# Nanobody variants against a 3-hydroxyacyl-[acyl-carrier-protein] dehydratase

The target was 3-hydroxyacyl-[acyl-carrier-protein] dehydratase from Gammaproteobacteria.

Target sequence: MVLERVVTIDPGHPALAGHFPGHPVVPGVLILGEVMNAIEAGLPNPVVSIPRVKFLSPLRPGEPVCIRIEPQEKGRVAFTCMAGVRRVAAGVMEIDASARAGSGGP

Starting nanobody, numbered sequentially: QVQLQESGGGLVQAGGSLRLSCAASGTTLSIYIMGWYRQAPGKERELVAGITDRGVTFYADSVKSRFTISRDNAKNTVYLQMNSLKPEDTAVYYCAAVLLSSRRTLYWGQGTQVTVSS

Structure prediction before any mutation:
């Protein structure tokens, strides 16, 4: 099962103000936050690790990015972030599949 | 006022180690996603390592297995342990704090120079 979401970071977003004055680029931690939000909106378990991430090109505010999420075995979730045909970021996150399977606790 | 204070930069030989610290005042770092960024001359600032409010870590491929990010809640401090340093790790390193609530906020430190001699 593949989940896709399109997200556009507002050009006036407060988090962009100090990152690159005059040359606004969406910070990588914001991109990762949006990926984590997409995973947790589409899957029942929270993200618990990020084993791999690559930032392949800068994302500009106002530029739509398609976040594609591919659940894999053992609670791994592959993701890609595409601005049109251009790859912005890619990697793998892990979700806490044990909480659903075990019911055992915090 | 939230303030981030970096320390631990300096000159080190290739193959050596350095530990960067980022201490915060005016807030509790445990609620932030923390990142270490670096900017080499003529290049754009890039994310090197990050740690979420729940302790989830991530690393750029170029530093994976050599760098370790951690946090110490008692000291309100985030660390970047940098091992097996290479000349291409030479850069100004910045600490950043991002709150991913409905009003996303970003704070930057002043930066600390790391120079790796060959």

Every structure and binding outcome here was computed, not measured.

## The CDR2 and CDR3 contacts

Changing binder valine 98 to tryptophan and leucine 106 to methionine gave a predicted loss in affinity against the template, initially the starting nanobody. Val98 had rested on target Val29, and Leu106 on target Ala15 and Pro27. The variant could not be placed reliably, perhaps because tryptophan crowded the site.

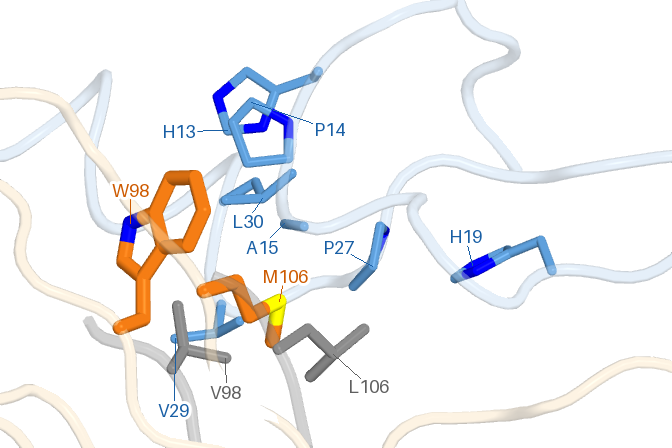
Valine 98 to tryptophan and leucine 106 to methionine near target Ala15, Pro27 and Val29, with old side chains gray, new ones orange and target residues blue. Only one of the repeated predictions is pictured each time, with dashes for its possible hydrogen bonds; only those that persist from model to model count as bonds in the text.

With threonine 57 to valine and phenylalanine 58 to leucine, the modelled grip was looser. Thr57 had only grazed target Ile50, whereas Phe58 had covered target Leu32, Ile50 and Val53. No dependable pose emerged, but leucine may have filled that hydrophobic patch less well.

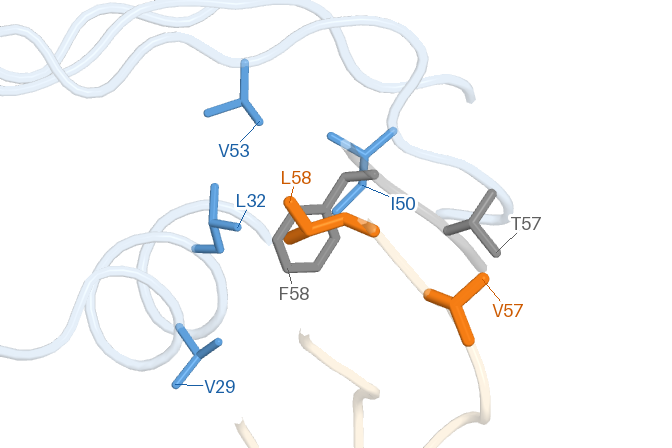
Threonine 57 to valine and phenylalanine 58 to leucine near target Leu32, Ile50 and Val53.

A variant combining valine 56 to glutamine, phenylalanine 58 to tryptophan, valine 98 to phenylalanine and arginine 104 to lysine was predicted to bind less strongly. Val56 had lain along target Val48 to Ile50, and Arg104 had formed a salt bridge with target Glu34. The pose was uncertain, and no single change could be blamed.

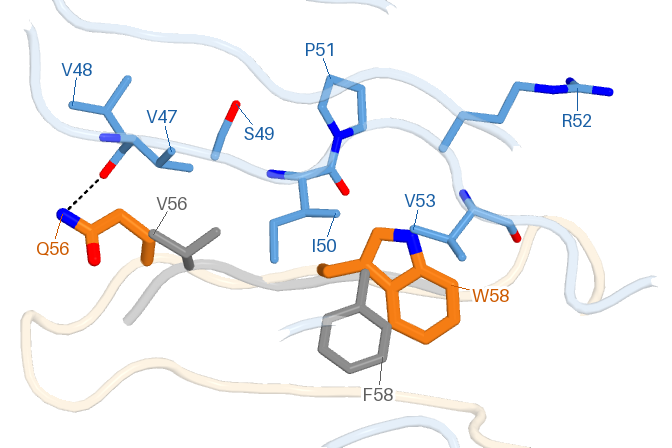
Valine 56 to glutamine and phenylalanine 58 to tryptophan beside target Val47 to Val53.

Arginine 54 to phenylalanine with arginine 104 to glutamine was computed to be unfavorable. The changes removed the positive charges that had paired with target Glu40 and Glu34, respectively, and the binding position became uncertain.

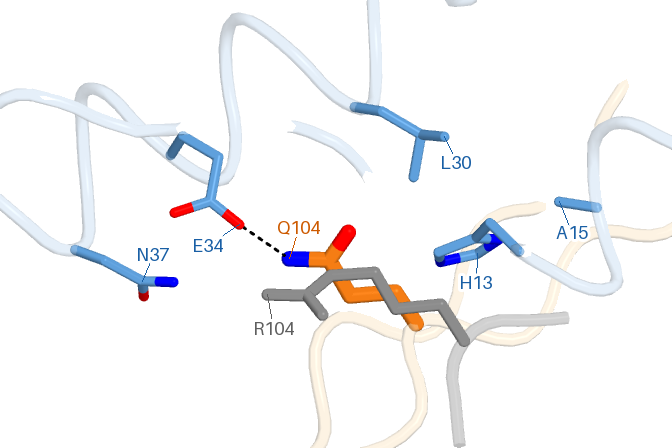
Arginine 104 to glutamine near target Leu30, Glu34 and Asn37.

With arginine 54 to proline and phenylalanine 58 to tyrosine, the binder was expected to bind less tightly. Proline could not pair with target Glu40, and tyrosine added a hydroxyl to a ring that had hydrophobic partners. With no trustworthy pose, either explanation remained possible, and the starting nanobody stayed the template.

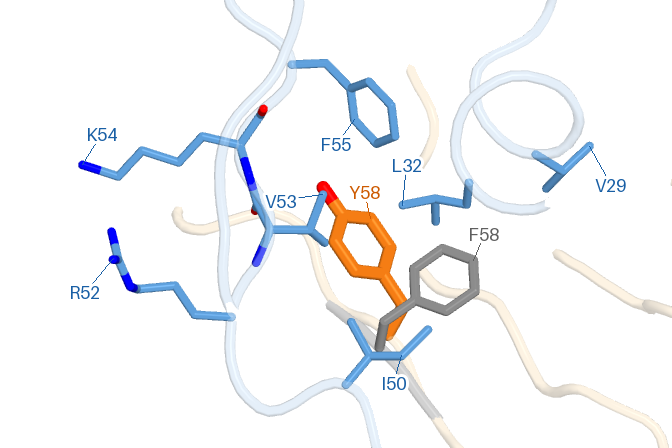
Phenylalanine 58 to tyrosine, laid onto the template's pose, near target Leu32, Ile50 and Val53.

## The target's Leu30 to Asn37 face and Val47 to Ile50 loop

Leucine 29 to glycine, tyrosine 32 to phenylalanine, valine 56 to isoleucine and arginine 104 to leucine together gave a predicted gain in affinity. Binder position 29 made no stable contact either way. Phe32 settled on target Gly33 and Met36, where tyrosine had held no lasting contact, and the longer Ile56 added target Val47 to its partners.

Leu104 gave up the salt bridge but packed against target Gly33 and Glu34, while its backbone hydrogen-bonded to target His13. Elsewhere, Leu106 gained target Leu30 and Leu100 lost target Gly33. Broader nonpolar packing plausibly outweighed the lost charge pair. This variant became the template.

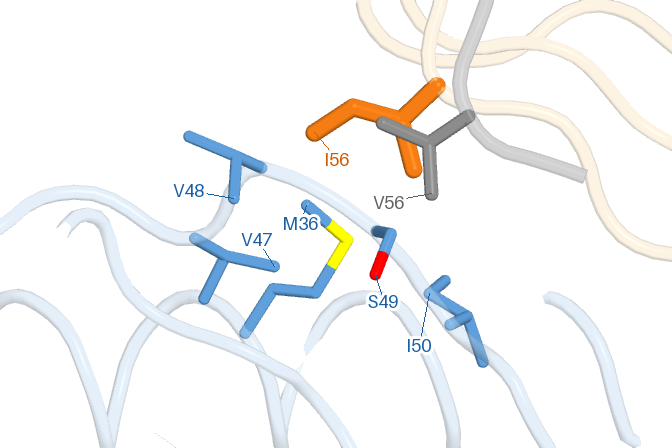
Valine 56 to isoleucine near target Met36 and Val47 to Ile50.

After isoleucine 56 to valine and leucine 104 to tyrosine, the predicted hold was looser. Val56 touched only target Ile50 and Pro51, losing Val47 to Ser49. Tyr104 hydrogen-bonded to target Glu34 but lost the contacts with His13 and Gly33, so the new bond apparently did not offset the combined losses.

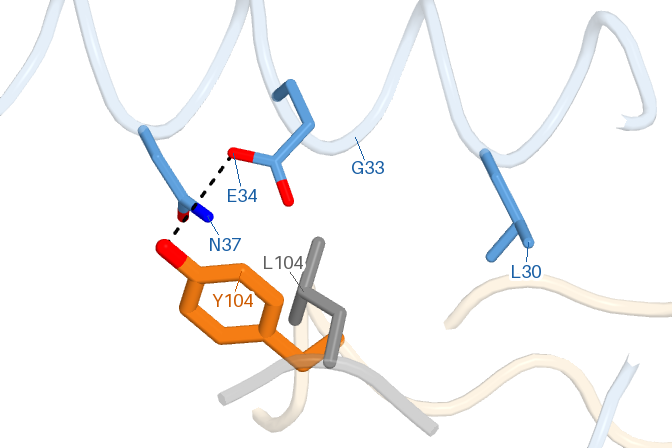
Leucine 104 to tyrosine near target Leu30, Gly33, Glu34 and Asn37.

Changing leucine 100 to arginine and leucine 106 to alanine was predicted to make binding stronger. Position 100 merely brushed target Asn37 before and after. Ala106 kept target Pro27 and Leu30 but released Ala15 and Val29, while Phe58 gained target Val29 and Val53, and Val98 gained target Leu30. The smaller side chain may have let its neighbors seat more closely. Both changes entered the template.

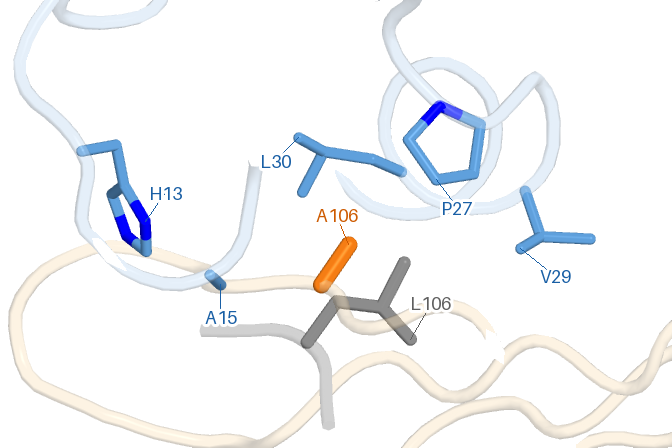
Leucine 106 to alanine near target Ala15, Pro27, Val29 and Leu30.

## Around target Val29, Met36 and Asp10

Valine 98 to isoleucine with arginine 103 to tyrosine was computed to be strongly unfavorable. Ile98 retained target Val29 and Leu30, while Tyr103 lost arginine's marginal contact with target Asp10. Phe58 came off target Val53, Ala106 came off target Leu30, and Trp108 lost its hydrogen bond to the backbone of target Val25. These scattered losses suggested that the binder had shifted.

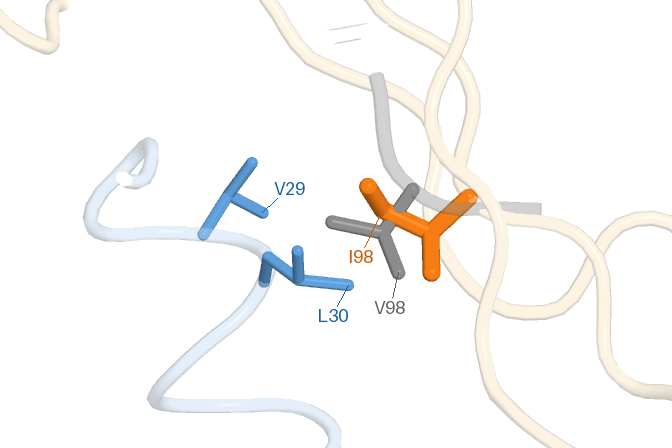
Valine 98 to isoleucine beside target Val29 and Leu30.

With isoleucine 33 to valine and arginine 103 to serine, the binder was expected to bind far less tightly. The shorter Val33 kept target Val29 but no longer reached Leu32, and Ser103 had no stable partner. Ala106 lost target Pro27, and the Trp108 hydrogen bond disappeared again.

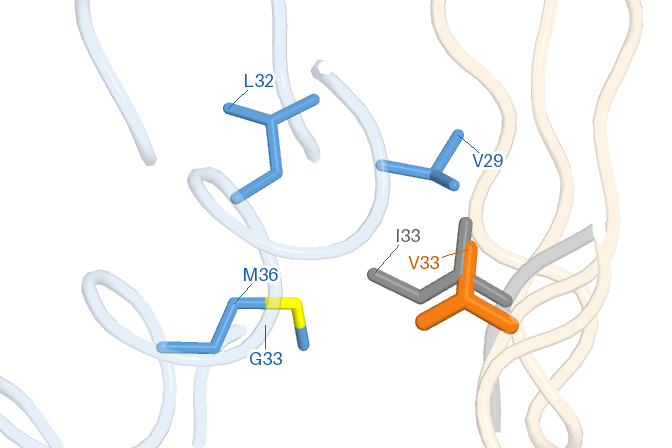
Isoleucine 33 to valine near target Val29 and Leu32.

Isoleucine 33 to glutamate with tyrosine 107 to isoleucine produced a large predicted loss in affinity and no credible pose. Ile33 had contacted target Val29 and Leu32, probably poor neighbors for a negative charge. The ring that had rested on target Ala15 was also gone.

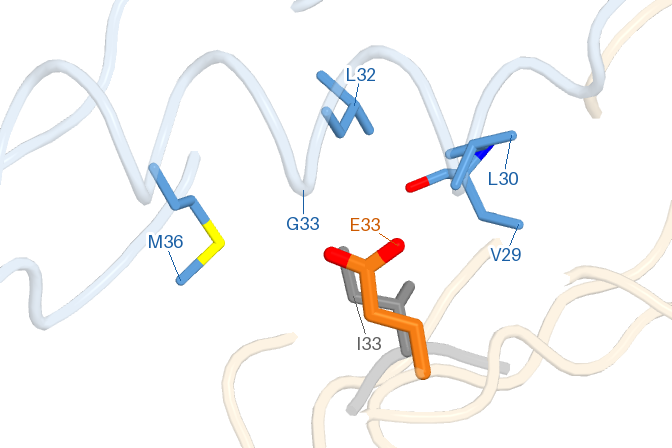
Isoleucine 33 to glutamate near target Val29, Leu30 and Leu32.

With phenylalanine 32 to leucine, threonine 52 to serine, isoleucine 56 to valine and arginine 103 to aspartate, the modelled grip was much looser and the pose unresolved. The first three changes shrank side chains that had covered target Gly33, Met36 and the Val47 to Ile50 loop. Asp103 might also have repelled target Asp10.

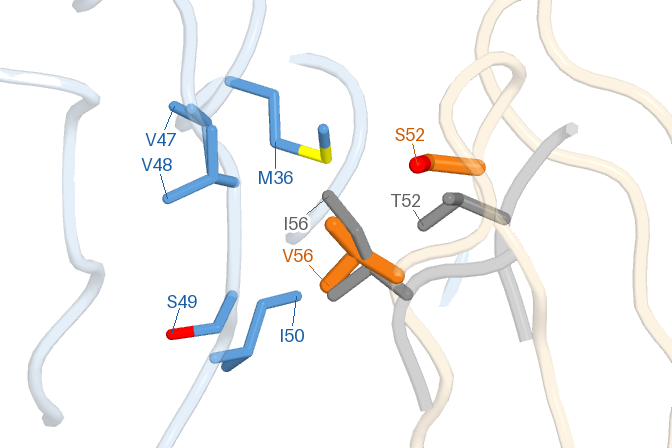
Threonine 52 to serine and isoleucine 56 to valine near target Met36 and Val47 to Ile50.

## The Ile50 patch and the CDR3 loop

A variant carrying isoleucine 56 to phenylalanine and phenylalanine 58 to glycine was predicted to bind far less strongly. Glycine removed the ring that had spanned target Val29, Leu32, Ile50 and Val53. A ring at position 56 apparently could not compensate, although no reliable structure showed why.

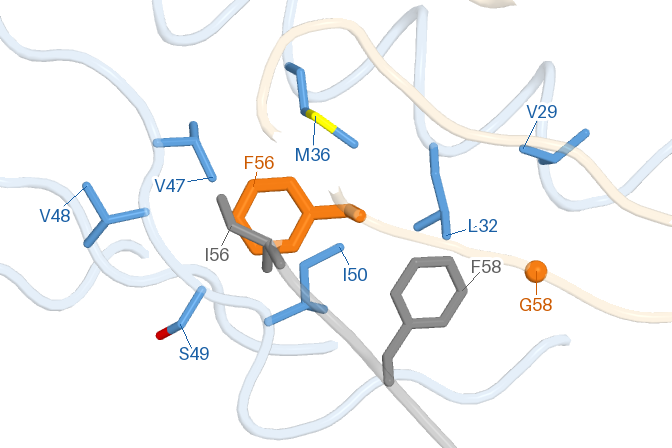
Isoleucine 56 to phenylalanine and phenylalanine 58 to glycine near target Val29, Leu32 and Val47 to Ile50.

Phenylalanine 58 to isoleucine with leucine 104 to arginine was highly unfavorable in the prediction. Ile58 held target Leu32 and Ile50 but lost Val29 and Val53. Arg104 restored the salt bridge to target Glu34, yet gave up leucine's packing on Leu30 and Gly33 and approached the like-charged target Arg5.

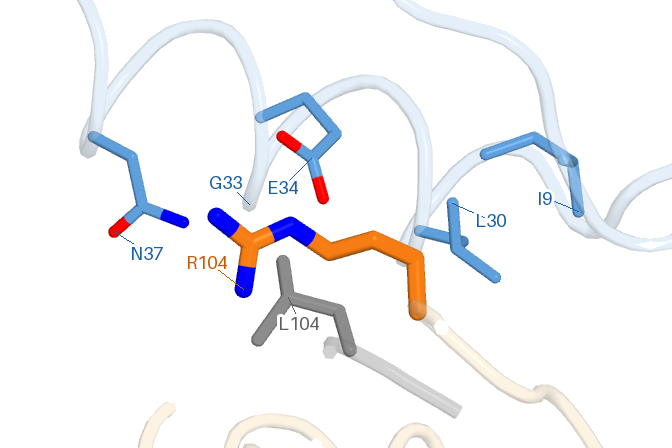
Leucine 104 to arginine near target Leu30, Gly33 and Glu34.

With serine 102 to proline and threonine 105 to serine, the binder was expected to bind more tightly. Position 102 had no steady partner in either form, and position 105 stayed against target His13. The contacts did not explain the gain, though proline may have stiffened CDR3. This variant became the template.

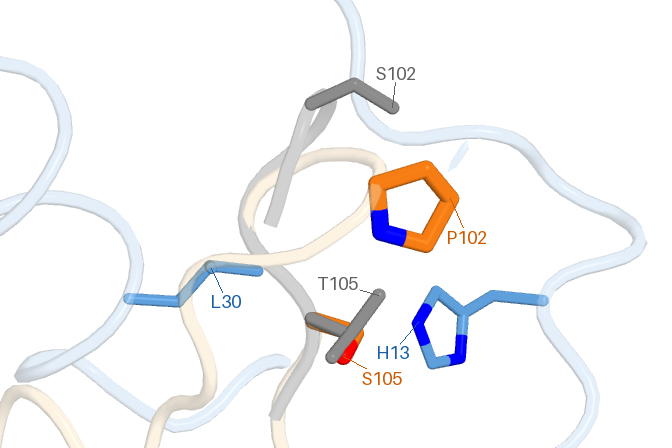
Serine 102 to proline and threonine 105 to serine near target His13 and Leu30.

Leucine 104 to phenylalanine with tyrosine 107 to leucine gave a large computed loss in affinity. Phe104 kept leucine's contacts, added target Asn37 and made a backbone hydrogen bond to target His13. However, Leu107 lost target Ala15 and Trp108 lost its bond to target Val25, which may have mattered more.

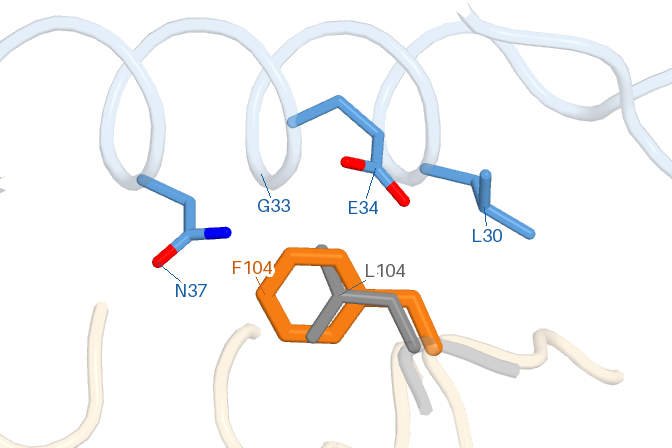
Leucine 104 to phenylalanine near target Leu30, Gly33, Glu34 and Asn37.

## What the target wants from a binder

The best design was the template carrying Pro102 and Ser105. It was predicted to bind far better than the starting nanobody, with moderate confidence in its interface.

Final sequence: QVQLQESGGGLVQAGGSLRLSCAASGTTGSIFIMGWYRQAPGKERELVAGITDRGITFYADSVKSRFTISRDNAKNTVYLQMNSLKPEDTAVYYCAAVLRSPRLSAYWGQGTQVTVSS

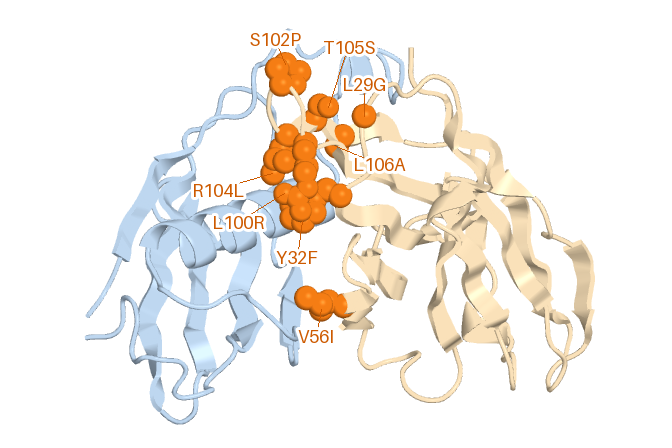
The final complex, with the target pale blue, the binder pale orange and side chains differing from the start as orange spheres.

Because changes always came in groups, preferences at single positions remained inferences. The predictions favored a largely hydrophobic binder surface: Phe58 over target Val29, Leu32, Ile50 and Val53, Ile56 along the Val47 to Ile50 loop, and Phe32 and Thr52 on Met36. They also favored aliphatic Ile33 and Val98 against target Val29, Leu104 against Leu30, Gly33 and Glu34, a small Ala106 by Pro27, and aromatic Tyr107 on Ala15.

Polar contacts complemented this packing. In the final model, Arg54 and Arg103 formed salt bridges with target Glu40 and Asp10, and framework Tyr37 and Trp108 hydrogen-bonded to the target backbone.

The predictions disfavored every variant that replaced Phe58, Ile33, Val98, Tyr107, Arg54 or Arg103. They also argued against shortening Ile56, placing charge on the hydrophobic patch, or trading Leu104's packing for a polar bond to target Glu34.